# Minibinder variants against a quinol monooxygenase

The target is a quinol monooxygenase from Hyphomicrobiales.

Target sequence: MREAPDIPCIRLAEIEIDPVHRDAYMAALSQEIETALRVEPGVLTLHAVPDRNDPARIVIFEMYANAEAYQAHLVTPHFQTYKAATAHMVRSLKLTELSPSR

Starting binder sequence: LWAELAEVLKTRTEKEFMSVYEGHKLLQRLHMSKDRRERRRLQRQIRRVIRRWRRIAREEGNEFYKVAAAFLQMLLDELEAKIAAEEAAEEANQ

A model of the two together, with the target as the first chain:
């Protein structure tokens, strides 16, 4: 759903993963990203890369059409399944909002 | 690329931000499209956006559009490969 004067929601997620679970985490994350892009028109971009210097640190670029699209993403069954399946693999999460400059 | 993208997004103007947003909306439409004619149209539109951003980057020395174009191109390449494989599988079933 798009709303005029929407402010697109851009976020950078920095996730530290228990190294024992890195491969399983990346598989689950990749599947979640593919599903979101296929079924959620409000999810414009999701792209994850491991940090070159620390493969257990994952950086995800996220762009949503607006804040409502982001909230809708959080309650989808596919996202909640991913979160439940990977919760024990995550050591930390830092989420940074990249707001438009005024 | 990612560090560069994060840095340029911190300093972007509202106009630059909305331009990138519109480019990514086209990419999302391509993600959801099942019609081959629509897919080709969207691919052309996205390539035109990338060319426009690269031109602006060269002519104005604008790092934001240089990074934005590289990122959108990478995403387009990945999606086009997926689409081509999907379409090839469909033809193999006939």
């Amino acid at each position: 759903m798009r709303e005029a004067p929407d402010i697109p929601c851009i976020r950078l997620a920095e996730i530290e993963i228990d190294p024992v679970h890195r491969d399983a985490y990346m598989a689950a994350l990749s599947q979640e990203i593919e599903t979101a892009l296929r079924v959620e028109p409000g999810v414009l971009t999701l792209h994850a890369v491991p940090d070159r210097n620390d493969p257990a640190r994952i950086v995800i670029f996220e762009m949503y059409a607006n804040a409502e699209a982001y909230q809708a993403h959080l309650v989808t069954p596919h996202f909640q399944t991913y979160k439940a399946a990977t919760a024990h693999m995550v050591r930390s999460l830092k989420l940074t909002e990249l707001s438009p400059s005024r | 690329l990612w560090a560069e993208l994060a840095e340029v997004l911190k300093t972007r103007t509202e106009k630059e931000f909305m331009s990138v947003y519109e480019g990514h909306k086209l990419l999302q439409r391509l993600h959801m499209s099942k019609d081959r004619r629509e897919r080709r149209r969207l691919q052309r539109q996205i390539r035109r956006v990338i060319r426009r951003w690269r031109r602006i980057a060269r002519e104005e020395g604008n790092e934001f559009y240089k990074v934005a174009a590289a990122f959108l191109q990478m995403l387009l390449d990945e999606l086009e490969a997926k689409i081509a494989a999907e379409e090839a599988a469909e033809e193999a079933n006939q």

All structures and changes in binding described here are computed predictions, unconfirmed by experiment.

## 1. K82R

K82R is predicted to leave binding unchanged. Lys82, in binder helix 4, has no lasting contact with the target, and arginine only grazes target Glu34. Mutations carry forward only when predicted to help, so the starting design remains the current lead.

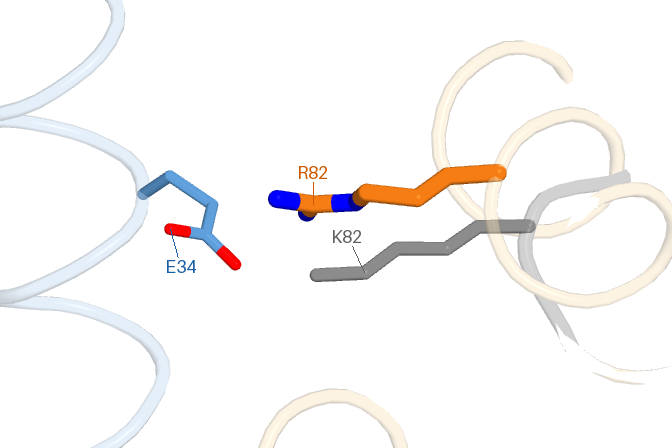
K82R beside target Glu34, with the old side chain in gray, the new in orange and the target in blue. The close-ups each come from a single predicted structure, whose polar contacts are dashed; a bond that most other predictions lack is treated as absent in the text.

## 2. F71Q and E78I

Together, F71Q and E78I are predicted to impair binding. In helix 4 of the current lead, Phe71 rests against target Thr45 and Phe61, while Glu78 skims target His47. The candidate cannot be placed reliably on the target. Trading an aromatic contact for a polar amide is a plausible cause, although neither mutation is tested alone.

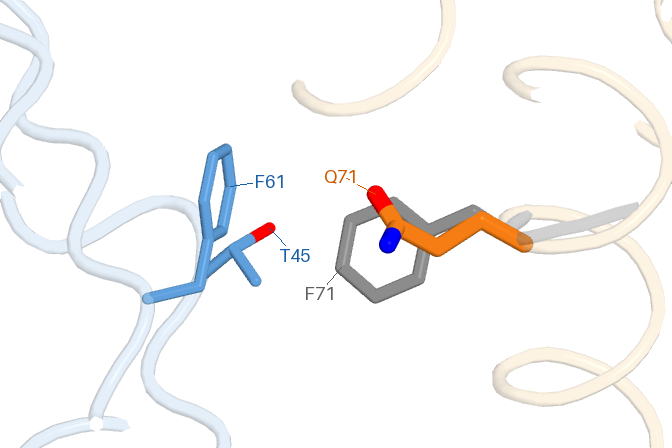
F71Q, overlaid on the current lead's pose, with target Thr45 and Phe61.

## 3. Y21L

Y21L is expected neither to help nor to hurt. Tyr21, in binder helix 2, lies against target Pro8, Leu44 and Ala65, whereas leucine meets Pro8 and Met63. Binder Leu9 also loses target Ile10, and binder Arg12 loses target Pro100. Either side chain apparently suits this largely nonpolar patch.

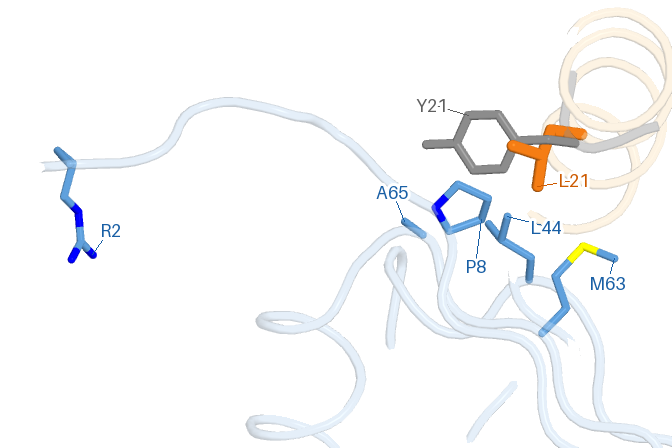
Y21L among target Pro8, Leu44, Met63 and Ala65.

## 4. E14L

No appreciable change in binding is predicted for E14L. Glu14, in binder helix 2, has no regular target partner, while leucine reaches target Pro100. Binder Phe71 gains target His47, but binder Leu9 and Arg12 lose target Ile10 and Pro100, respectively. The gains and losses may cancel.

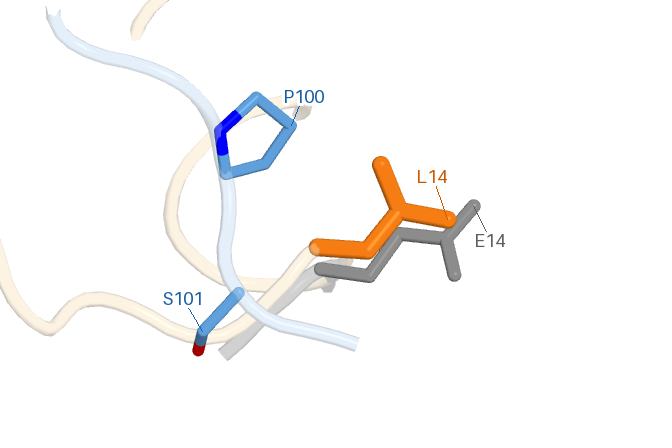
E14L near target Pro100 and Ser101.

## 5. R12L

R12L has a neutral predicted effect. Arg12, in a binder loop, touches target Pro100 and hydrogen-bonds through its backbone to target Ser101. Leucine gives up Pro100 and bonds backbone to backbone with Ser101, a link that needs no arginine side chain. Other shifts, including binder Thr13 meeting target Arg102, bring no evident net benefit.

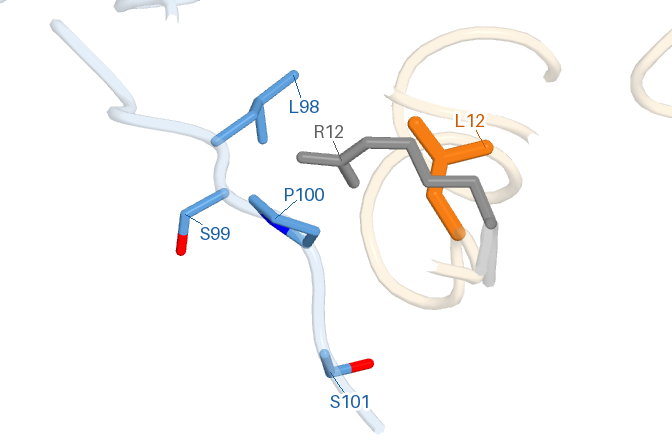
R12L alongside target Leu98 through Ser101.

## 6. L5I

With L5I, predicted binding stays about the same. Leucine and isoleucine both sit against target Phe61 from binder helix 1, suggesting that the position of the branch matters little.

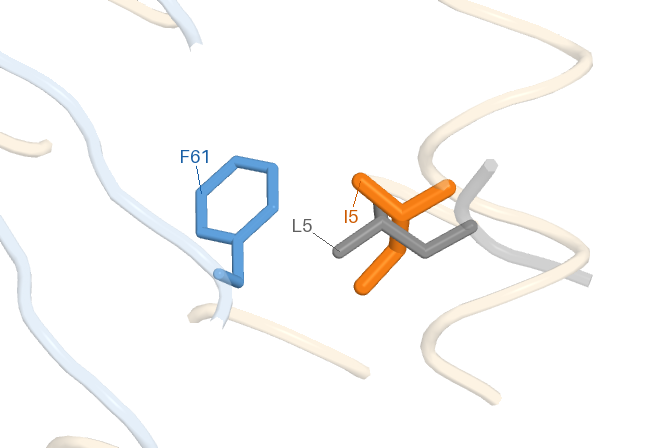
L5I next to target Phe61.

## 7. R12G and H24L

The pair R12G and H24L is predicted to destabilize the complex. In the current lead, Arg12 touches target Pro100, while His24 in helix 2 hydrogen-bonds to target Thr45 and leans on Met63. The candidate has no dependable modelled arrangement. Glycine may loosen the loop, and leucine's side chain cannot hydrogen-bond, so either could be responsible.

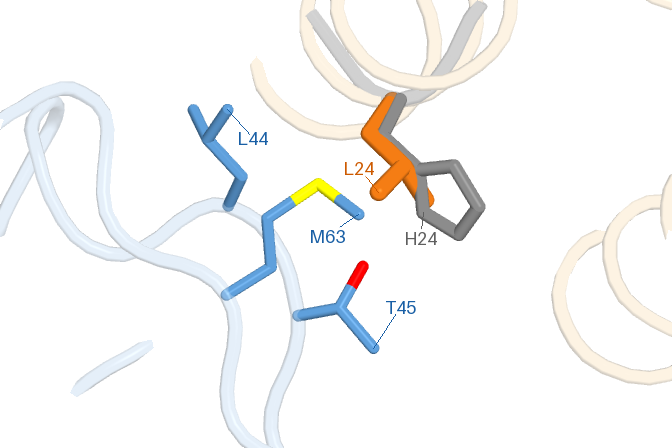
H24L, superimposed on the current lead's pose, with target Leu44, Thr45 and Met63.

## 8. V20Y

V20Y is expected to make little difference. Val20, in binder helix 2, lacks a persistent target contact. Tyrosine reaches target Met63, and the neighbouring binder Tyr21 now does too. The contacts do not explain why this added packing brings no predicted gain.

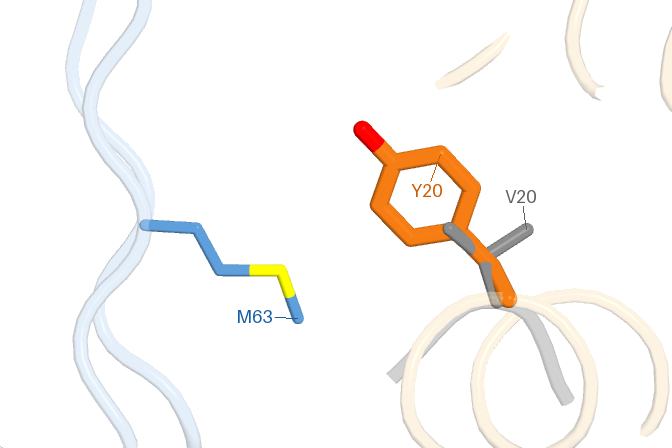
V20Y beside target Met63.

## 9. R12M

R12M is predicted to improve binding, and this candidate becomes the current lead. Methionine gives up arginine's contact with target Pro100 and pairs its backbone with that of target Ser101. Binder Glu14 takes up Pro100, while binder Leu9 and Phe71 lose target Ile10 and Thr45, respectively. Leucine makes the same backbone pairing without predicted benefit, so neither that bond nor removing the charge is sufficient explanation. Perhaps the unbranched methionine lets the loop settle more comfortably.

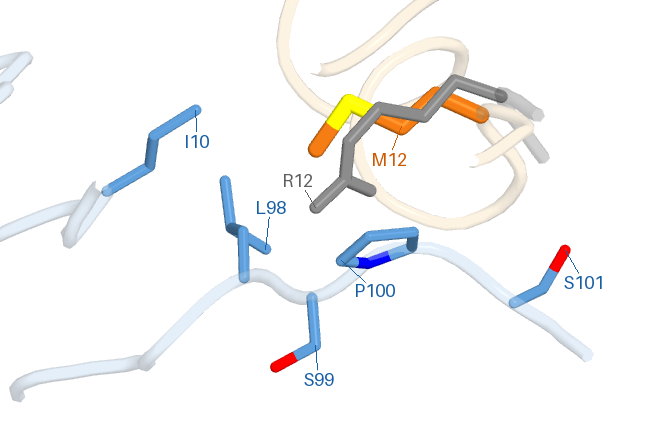
R12M with target Ile10 and Leu98 through Ser101.

## 10. V20M and H31R

Combining V20M and H31R is predicted to stabilize the complex, and both helix 2 mutations are kept. Where binder Val20 only brushes target Met63, methionine engages both Met63 and Phe61. Binder Arg31 retains histidine's contact with target Leu37, and binder Phe71 regains target Thr45. Methionine may fit the hydrophobic surface better than valine or tyrosine, but its contribution cannot be separated from arginine's.

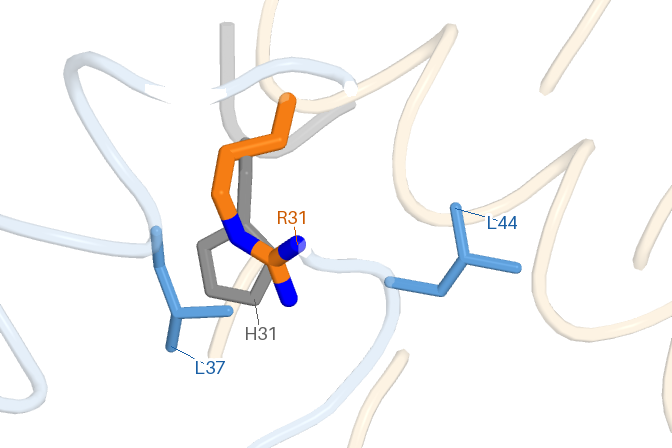
H31R near target Leu37 and Leu44.

## 11. T11I

Binding is predicted to hold steady with T11I, which is not retained. Thr11, at the end of binder helix 1, makes glancing contact with target Ser101, and isoleucine finds no consistent partner. Binder Trp2 also loses target Phe61, apparently at little cost.

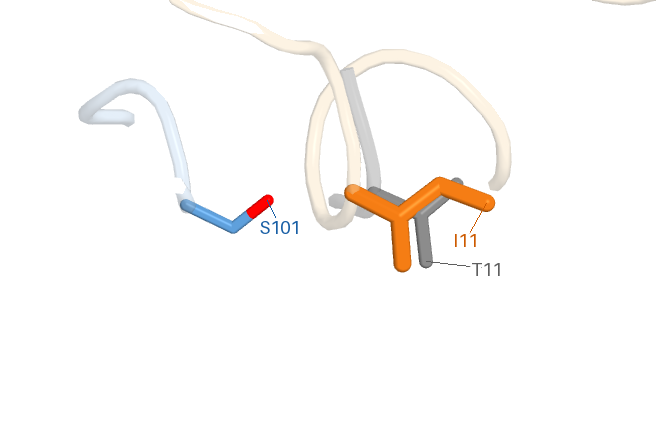
T11I beside target Ser101.

## 12. H24V

H24V is predicted to impair binding severely. Binder His24 hydrogen-bonds to target Thr45 and nestles against Thr45 and Met63; with valine, no trustworthy model of the complex emerges. Short and nonpolar, valine cannot supply the bond and probably leaves space unfilled. This single mutation suggests that His24 is an anchor.

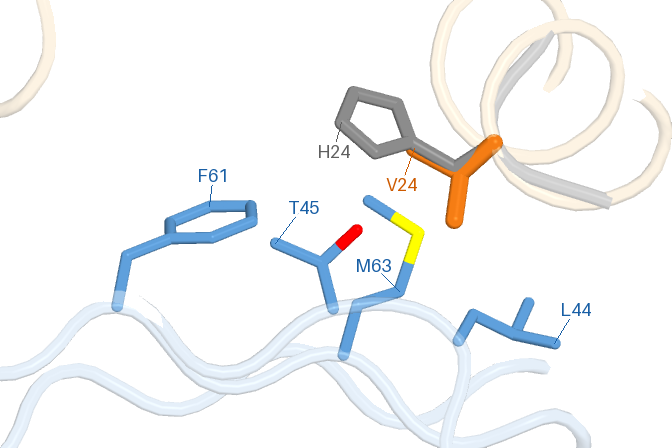
H24V, laid over the current lead's pose, with target Leu44, Thr45, Phe61 and Met63.

## 13. W2M and L5F

W2M and L5F together are expected to help, and both join the current lead. In binder helix 1, Trp2 contacts target His47 and Val49, with Phe61 a less consistent partner; methionine covers these and adds Val59. Binder Phe5 presses against target Phe61, which Leu5 only skims in the preceding lead. A flexible chain beside an aromatic ring may follow the target's strands more closely, though neither mutation can be credited alone.

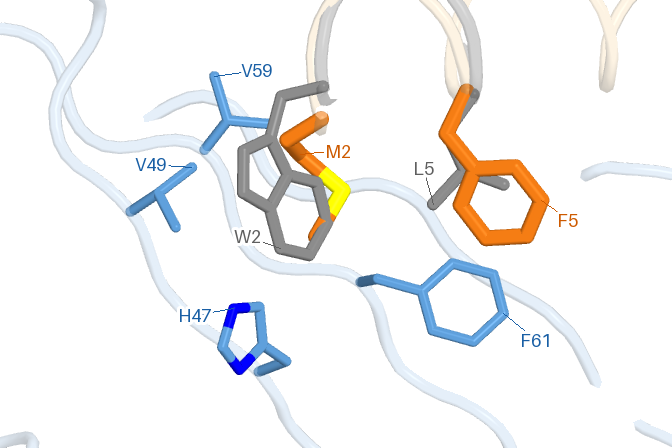
W2M and L5F facing target His47, Val49, Val59 and Phe61.

## 14. F17M

The mutation F17M is predicted to improve binding and is carried forward. From binder helix 2, methionine touches target Pro8, Ile10 and Pro100, just as phenylalanine does. The gains lie elsewhere: binder Ala6 meets target Leu12, binder Thr13 meets target Arg102, and binder Glu14 hydrogen-bonds backbone to backbone with Arg102. The slimmer side chain may let neighbouring segments approach the target.

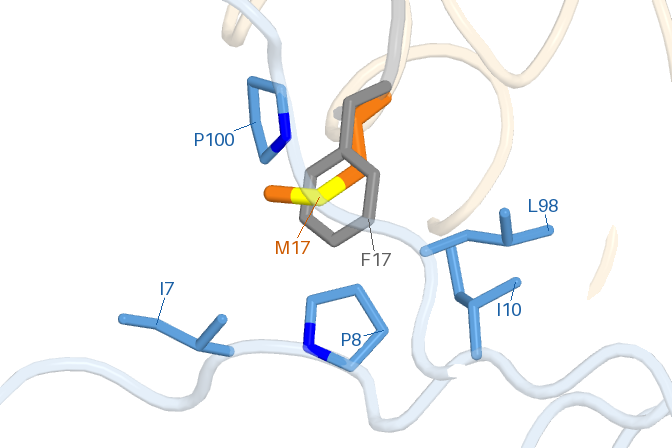
F17M among target Ile7, Pro8, Ile10, Leu98 and Pro100.

## 15. H24T

H24T is expected to hurt, so the binder keeps His24. Threonine preserves the contact with target Met63 but loses both the hydrogen bond and the packing with target Thr45. Polarity alone seems insufficient, and histidine's reach and shape probably matter as well.

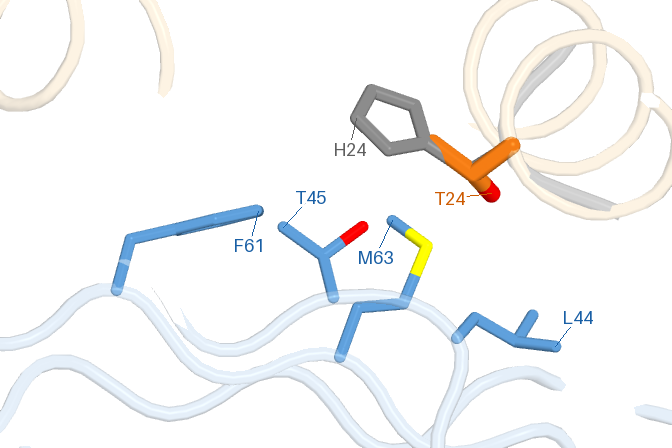
H24T with target Leu44, Thr45, Phe61 and Met63.

## 16. M12G and R31K

Introduced together, M12G and R31K are predicted to destabilize the complex, and neither is kept. In the current lead, Met12 lies along target Leu98 and Ser99 and bonds to the Ser101 backbone; glycine maintains none of this. Binder Lys31 scarcely reaches target Leu37, on which Arg31 rests.

The binder also shifts. Its Lys10 gains a salt bridge with target Glu14, but like charges approach each other: binder Glu7 nears target Glu14, and binder Lys10 nears target Lys94. Lost loop anchoring and repulsion may both contribute, with each mutation's share unresolved.

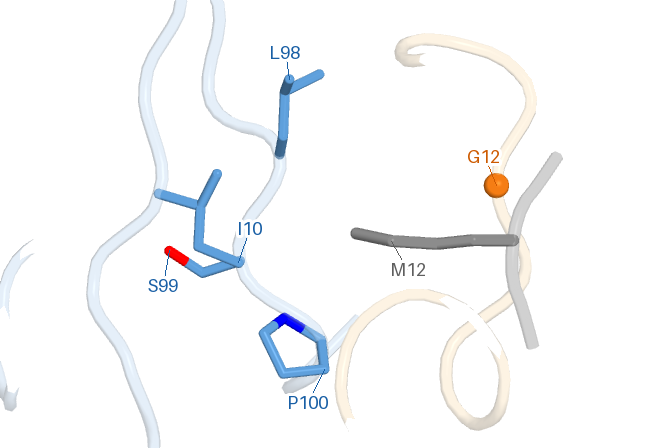
M12G near target Ile10, Leu98, Ser99 and Pro100.

## What the target wants from a binder

The best design overall is candidate 14, which carries W2M, L5F, R12M, F17M, V20M and H31R. It is predicted to bind far better than the start, and its interface is modelled with confidence.

Final binder sequence: LMAEFAEVLKTMTEKEMMSMYEGHKLLQRLRMSKDRRERRRLQRQIRRVIRRWRRIAREEGNEFYKVAAAFLQMLLDELEAKIAAEEAAEEANQ

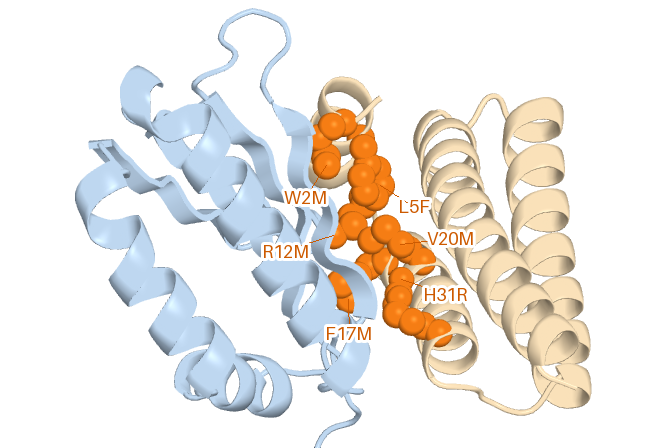
The final complex, with the target pale blue, the binder pale orange and side chains that differ from the start as orange spheres.

The predictions favor histidine at binder position 24, hydrogen-bonded to target Thr45, amid broad hydrophobic coverage of the target's strands. Binder Met2, Phe5, Leu9 and Phe71 gather around target Phe61, while binder Met20 covers target Met63. Flexible methionine is also favored at binder positions 12 and 17, near backbone hydrogen bonds to target Ser101 and Arg102.

Binder position 21 accepts tyrosine or leucine. Further along helix 2, Arg31 rests on target Leu37, and binder Gln28 hydrogen-bonds to the target backbone at Leu37, Glu40 and Val43, although no candidate tests that glutamine.

The predictions disfavor replacing binder His24 with short or aliphatic side chains. With less certainty, because the evidence comes from paired mutations, they also disfavor glycine at binder position 12 and glutamine at 71. An added contact does not by itself ensure better predicted binding.